# Interface mutations in a minibinder against DNA polymerase III subunit chi

The target was the chi subunit of DNA polymerase III from Haemophilus influenzae: MAKTAQFYILTENCTLTVEEIACNLAASIWRSGKKVLISCESEAQALEIDERLWQRDPNEFVPHNLSGEATQYPTPIEISWLGKRNLQRRDLLINLQQEIPDFSHSFTQIIDFVPKDDALKTQARERYKQLRLQGWNLSTENVG

The starting design was an 88-residue minibinder: GDEEKERELKKALAVIYLEAKKKLGGNEELASQRAFQFSKQARRLKAMKGKDEELIREKLEHARQVLRQFMDDELTEKVMAVIERFVS

The predicted pose of the binder on its target:
Amino acid sequence: MAKTAQFYILTENCTLTVEEIACNLAASIWRSGKKVLISCESEAQALEIDERLWQRDPNEFVPHNLSGEATQYPTPIEISWLGKRNLQRRDLLINLQQEIPDFSHSFTQIIDFVPKDDALKTQARERYKQLRLQGWNLSTENVG
Amino acid sequence: GDEEKERELKKALAVIYLEAKKKLGGNEELASQRAFQFSKQARRLKAMKGKDEELIREKLEHARQVLRQFMDDELTEKVMAVIERFVS
């Protein structure tokens, strides 16, 4: 079973934030029939993702929850943050953490990002190198 | 009191669940998620009371438009009246 990791590179012309892109990808991936974990660096970032998914076009409902919310049924899009974990199986990880989460090895598909800021680009390149050393098949795509 | 507002909100959430379920062909998972989101959003707006009234108003209008996707105007306004009382 091939493990794939796609990095989206935010170009200087990109007007979207990483959070906006992550929400659009999560919605699209859920509609394709897959379950998603969005792993954020902080609770504040997770709350922003959560609110963005609620605020989408009223006729485009995207089911989602934050880790730890007591939902009657598991939702296909879960939003977690550093130090807050969900052990339920998901098909795809959208990573917003600065370091690759230790649970990433349990996924077969990862989406990651290369932000515009130089310090964050350096961190993204380290994540890319780590995943390559772990045997992931890597790809990139420019956004913007 | 607050207990009465909580009871009224729970009744409104039950209406949201049932109407969403009808629209979604009986899909309980999605209907439950819709009701859950309205409960979460109502509580967040209540916590914002007295801070950014313009933003609260915008978010209430979004909620109204979401309800209109699966219930008629009369029922939408009845449910929104309950949510607005809960938030106020």
């Amino acid at each position: 079973m091939a493990k794939t990791a796609q990095f989206y590179i935010l170009t200087e012309n990109c007007t979207l934030t990483v959070e906006e892109i992550a929400c659009n990808l999560a919605a699209s991936i859920w509609r394709s029939g897959k379950k998603v974990l969005i792993s954020c660096e902080s609770e504040a970032q997770a709350l922003e993702i959560d609110e963005r998914l609620w605020q989408r076009d009223p006729n485009e409902f995207v089911p989602h929850n934050l880790s730890g919310e007591a939902t009657q049924y598991p939702t296909p899009i879960e939003i977690s943050w550093l130090g807050k974990r969900n052990l339920q199986r998901r098909d795809l990880l959208i990573n917003l953490q600065q370091e690759i989460p230790d649970f990433s090895h349990s996924f077969t598909q990862i989406i990651d990002f290369v932000p515009k800021d130089d310090a964050l680009k350096t961190q993204a390149r380290e994540r890319y190198k780590q995943l390559r050393l772990q045997g992931w098949n890597l790809s990139t795509e420019n956004v913007g | 009191g607050d207990e009465e507002k909580e009871r009224e909100l729970k009744k409104a959430l039950a209406v949201i669940y049932l109407e969403a379920k009808k629209k979604l062909g009986g899909n309980e998972e999605l209907a439950s998620q819709r009701a859950f989101q309205f409960s979460k959003q109502a509580r967040r707006l209540k916590a914002m009371k007295g801070k950014d009234e313009e933003l609260i108003r915008e978010k209430l209008e979004h909620a109204r438009q979401v309800l209109r996707q699966f219930m008629d105007d009369e029922l939408t306004e009845k449910v929104m009246a309950v949510i607005e009382r809960f938030v106020s």

The site on the target combined a helix bearing Asp50, Glu51 and Trp54 with a stretch of loops and short strand from Pro58 to Pro76, which included Phe61, Glu69 and Tyr73. Binder helix 2 spanned these features, while helix 3 lay against the target around Trp54 and Pro58. All structures and binding effects described here came from computation rather than measurement. Each candidate carried one mutation and was compared with the parent sequence, meaning the best design up to that point.

1. Candidate Q37L had higher predicted affinity than the parent sequence. In binder helix 2, Gln37 had rested against target Trp54 and hydrogen-bonded to His64. Leucine gave up the hydrogen bonds but made nonpolar contact with target Trp54, Phe61 and His64, suggesting that this ring-lined patch suited a hydrophobic side chain. The mutation was carried forward.

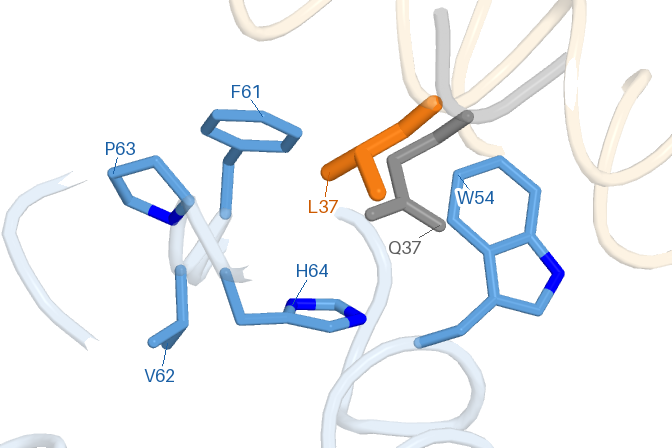
Q37L beside target Trp54, Phe61, Pro63 and His64, with the old side chain in gray, the new one in orange and target residues in blue. The close-ups each come from a single predicted structure, whose polar contacts are dashed; the text follows the consensus of the predictions, so the two can differ.

2. When E29V was examined, modelled binding was essentially unaffected. Glutamate and valine at this helix 2 position both leaned on target Tyr73, so the contact did not appear to require a charge. The parent sequence kept Glu29.

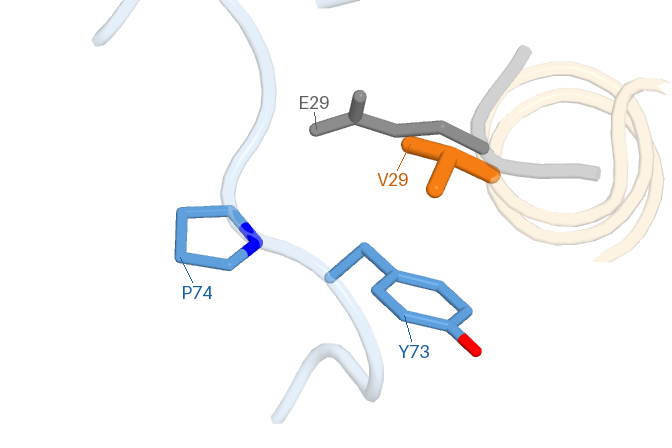
E29V beside target Tyr73 and Pro74.

3. For V66Q, the prediction was little or no change in binding. Val66, in binder helix 3, had touched target Pro58; glutamine also reached Trp54 and hydrogen-bonded to its backbone. Other contacts formed too, but binder Ser32 lost its hydrogen bond to target Gln72 and binder Phe36 left target Asn65. Gains and losses may have cancelled, and valine was retained.

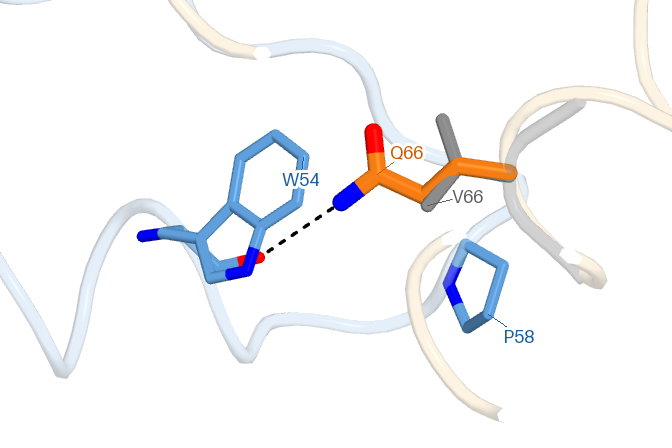
V66Q beside target Trp54 and Pro58.

4. The mutation F70Y was predicted to stabilize binding. Phe70, in binder helix 3, had made no consistent target contact, and tyrosine only grazed target Phe61. However, binder Leu24 and Leu30 now met that ring in place of Leu37, and binder Gln41 gained a hydrogen bond to target Glu51. The benefit may therefore have been indirect. Tyr70 joined Leu37 in the parent sequence.

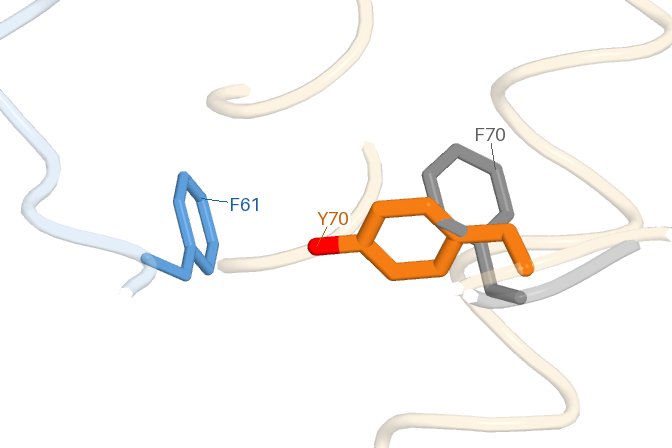
F70Y beside target Phe61.

5. The computed effect of E29F on binding was strongly unfavorable. Phenylalanine preserved the contact with target Tyr73 and extended to Thr75 and Pro76. Meanwhile, binder Ser32 lost target Tyr73, and binder Gln33 shifted from target Pro74 and Thr75 toward Phe61 and His64. Since valine had been tolerated here, the likely problem was a bulky ring displacing its neighbours. The mutation was discarded.

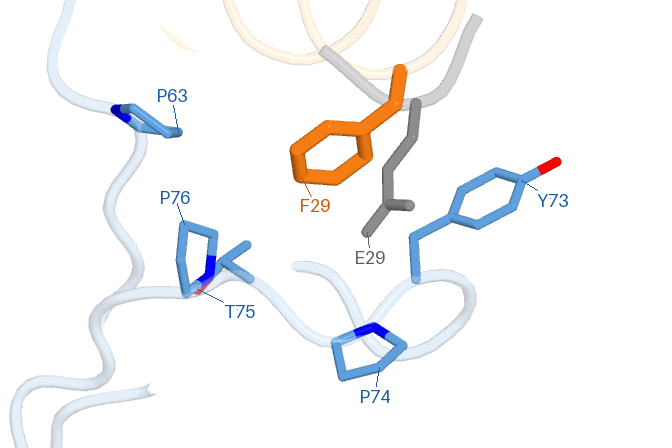
E29F beside target Pro63, Tyr73, Pro74, Thr75 and Pro76.

6. Candidate S32N had far lower predicted affinity than the parent sequence. Ser32, in binder helix 2, had sat against target Tyr73. The mutant complex could not be modelled reliably, leaving its contacts unknown, although the larger amide may have lacked room beside the target loop. Serine was kept.

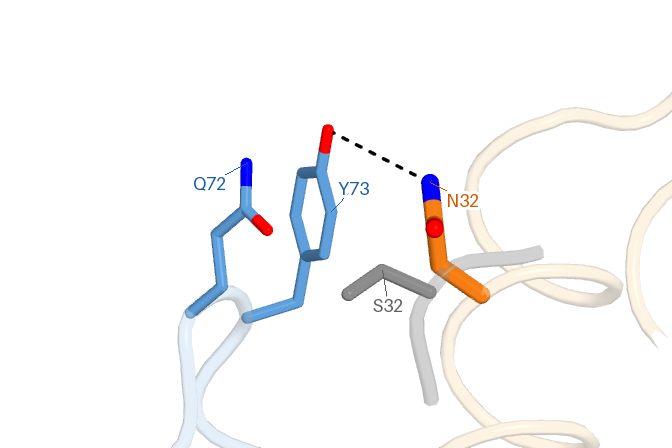
S32N beside target Gln72 and Tyr73.

7. When K40F was examined, modelled binding was greatly diminished. Lys40, in binder helix 2, had formed salt bridges with target Asp50 and Glu69. No dependable arrangement emerged for the mutant, but a neutral ring could not replace a positive charge between two carboxylates, which plausibly explained the loss. Lysine stayed.

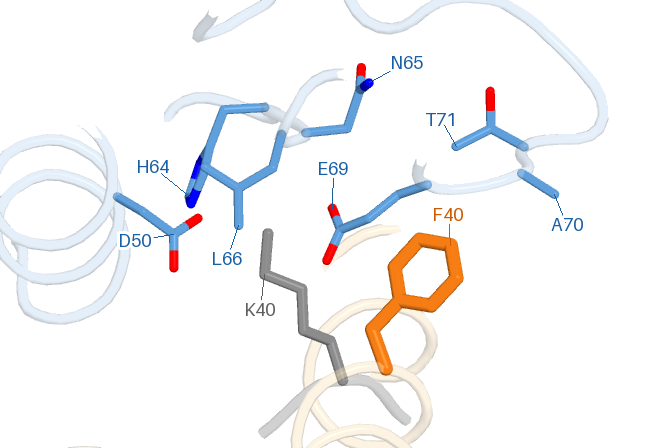
K40F beside target Asp50, His64, Asn65, Leu66 and Glu69.

8. For Q41L, the prediction was much weaker binding. Gln41, in binder helix 2, had lain against target Trp54 while hydrogen-bonding to Glu51. Leucine could not supply that bond, and the binder's placement became uncertain. Unlike position 37, one turn away, this position seemed to need polarity where the aromatic patch met the acidic one. Glutamine was retained.

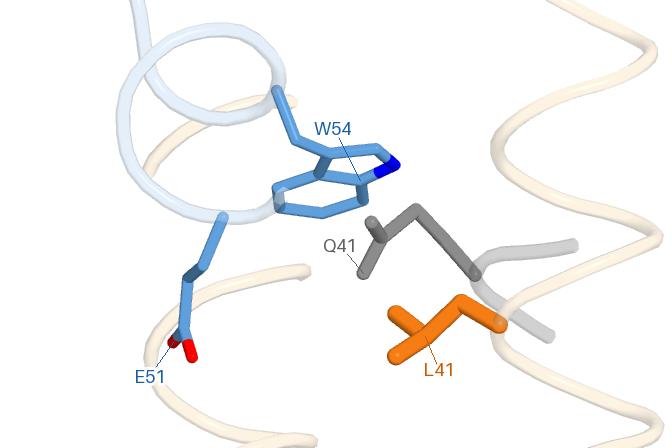
Q41L beside target Glu51 and Trp54.

9. The mutation R44L was predicted to destabilize binding severely. Arg44, further along binder helix 2, had paired with target Asp50 and Glu51. The mutant model was too uncertain for its contacts to be interpreted, but removal of these salt bridges was the probable cause. The parent sequence was unchanged.

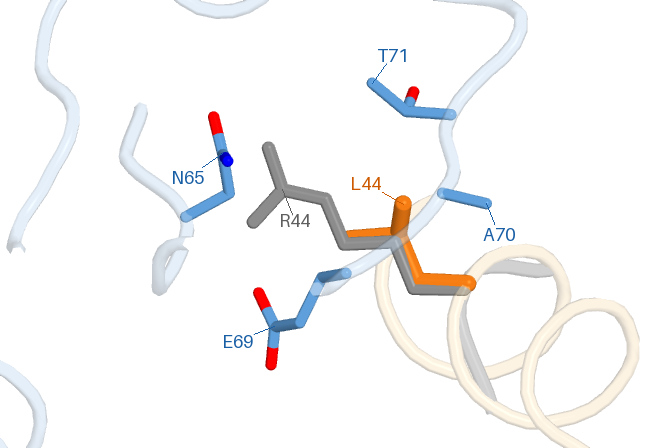
R44L, with the old binder superimposed on the new pose, beside target Asn65, Glu69, Ala70 and Thr71.

10. The computed effect of K59W on binding was highly unfavorable. Lys59 had linked binder helix 3 to target Glu51 through a salt bridge, whereas tryptophan yielded no trustworthy binding geometry. Lost charge, added bulk or both could have been responsible. The mutation was not adopted.

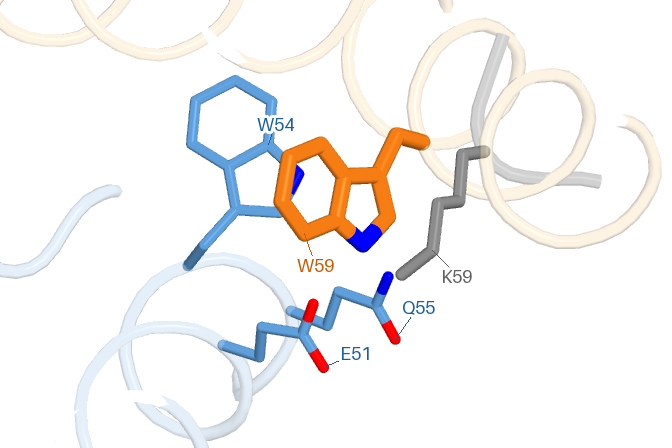
K59W beside target Glu51, Trp54 and Gln55.

11. Candidate L30Y had much lower predicted affinity than the parent sequence. Leu30, in binder helix 2, had contacted target Phe61, and tyrosine reached both Phe61 and Trp30. Binder Arg34 and His62 gained hydrogen bonds, while binder Gln41 lost its bond to target Glu51. These changes did not account for so large a decline. Leucine was kept.

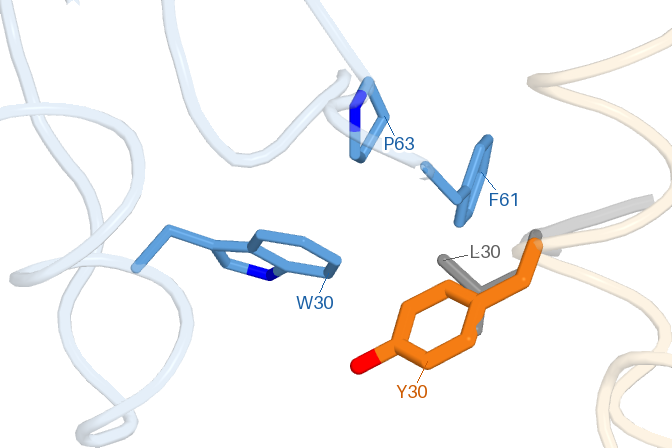
L30Y beside target Trp30, Phe61 and Pro63.

12. When Q33N was examined, modelled binding was enhanced. The shorter amide in binder helix 2 still lay against target Pro63 and Thr75, but its hydrogen bond moved from the backbone of Pro74 to that of Tyr73. Binder Leu30 also reached target Trp30, so the shortening may have let the helix settle more closely. The bond between binder Gln41 and target Glu51 disappeared, implying that its loss alone had not explained Q41L or L30Y. Asn33 was carried forward.

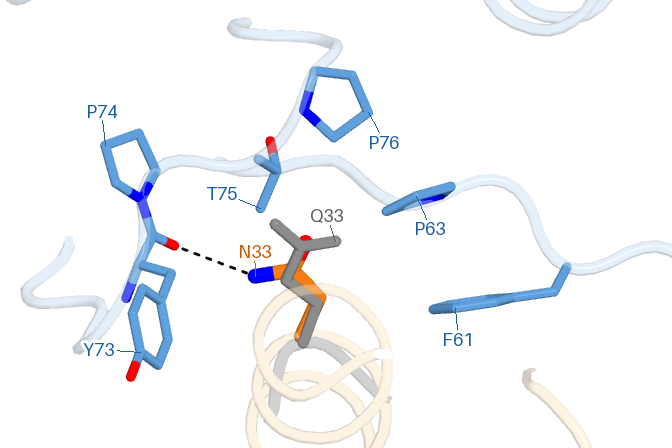
Q33N beside target Phe61, Pro63, Tyr73, Pro74 and Thr75.

13. For A63L, the prediction was weaker binding. Ala63, in binder helix 3, had only brushed target Trp54. Leucine pressed against that ring, but binder Leu37 lost contact with it, and binder Leu24 and Leu30 ceded target Phe61 to binder Leu37 and Val66. The added bulk apparently disturbed a better packing arrangement, and alanine was retained.

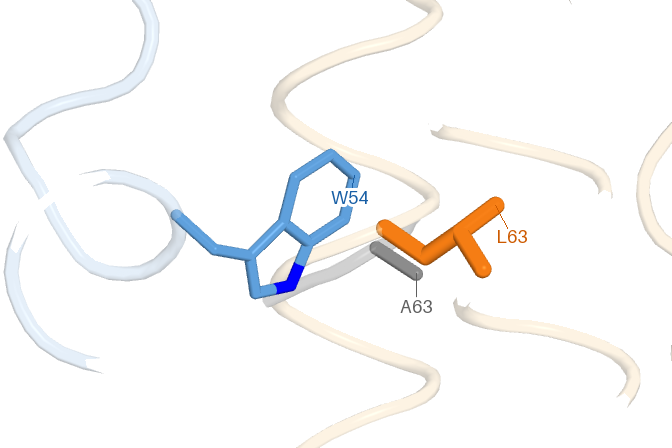
A63L beside target Trp54.

14. The mutation Q65L was predicted to be roughly neutral for binding. Both side chains at this helix 3 position rested on target Pro58, suggesting that the amide was dispensable. Elsewhere, contacts were reshuffled without evident benefit, with binder Asn33 moving its hydrogen bond from the backbone of target Tyr73 to that of His64. The parent sequence kept Gln65.

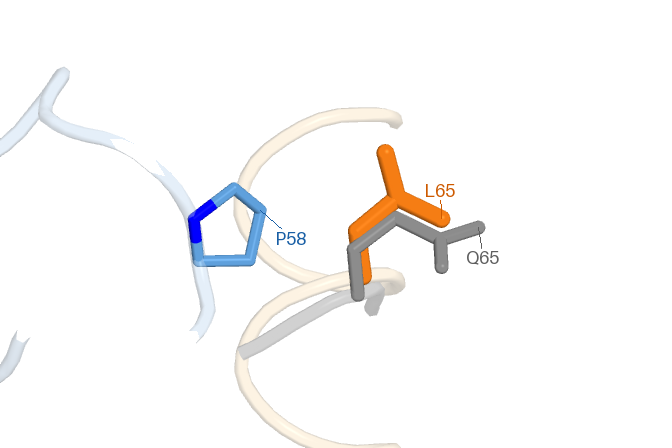
Q65L beside target Pro58.

The best design was candidate 12, which combined Q37L, F70Y and Q33N. Its interface was modelled with confidence, and its predicted binding was far better than that of the starting design.

Its sequence was: GDEEKERELKKALAVIYLEAKKKLGGNEELASNRAFLFSKQARRLKAMKGKDEELIREKLEHARQVLRQYMDDELTEKVMAVIERFVS

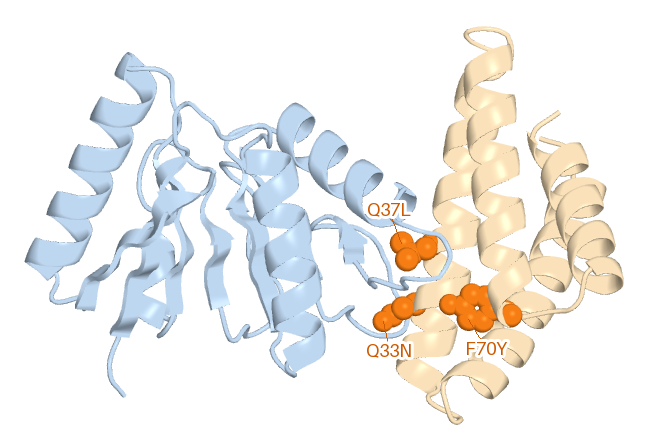
The final complex, with the target in pale blue, the binder in pale orange and side chains differing from the start as orange spheres.

Taken together, the predictions favored a binder that met the target's acidic residues with positive charge and its exposed rings with closely fitted side chains. Binder Lys40, Arg44 and Lys59 supplied the charge opposite target Asp50, Glu51 and Glu69. Around target Trp54, the preferred binder had a hydrophobic leucine at 37, a polar glutamine at 41 and a small alanine at 63, alongside Phe38 and His62, which were not varied. Near target Phe61, the predictions favored leucine at binder position 30 and tyrosine at 70. Beside target Tyr73, they favored short polar residues, serine at 32 and asparagine at 33. Binder positions 65 and 66 each tolerated the one alternative tried, and position 29 accepted valine.

The predictions argued against hydrophobic replacements at binder positions 40, 41, 44 and 59, and against added bulk at 29, 30, 32 and 63, even where a larger side chain touched more of the target.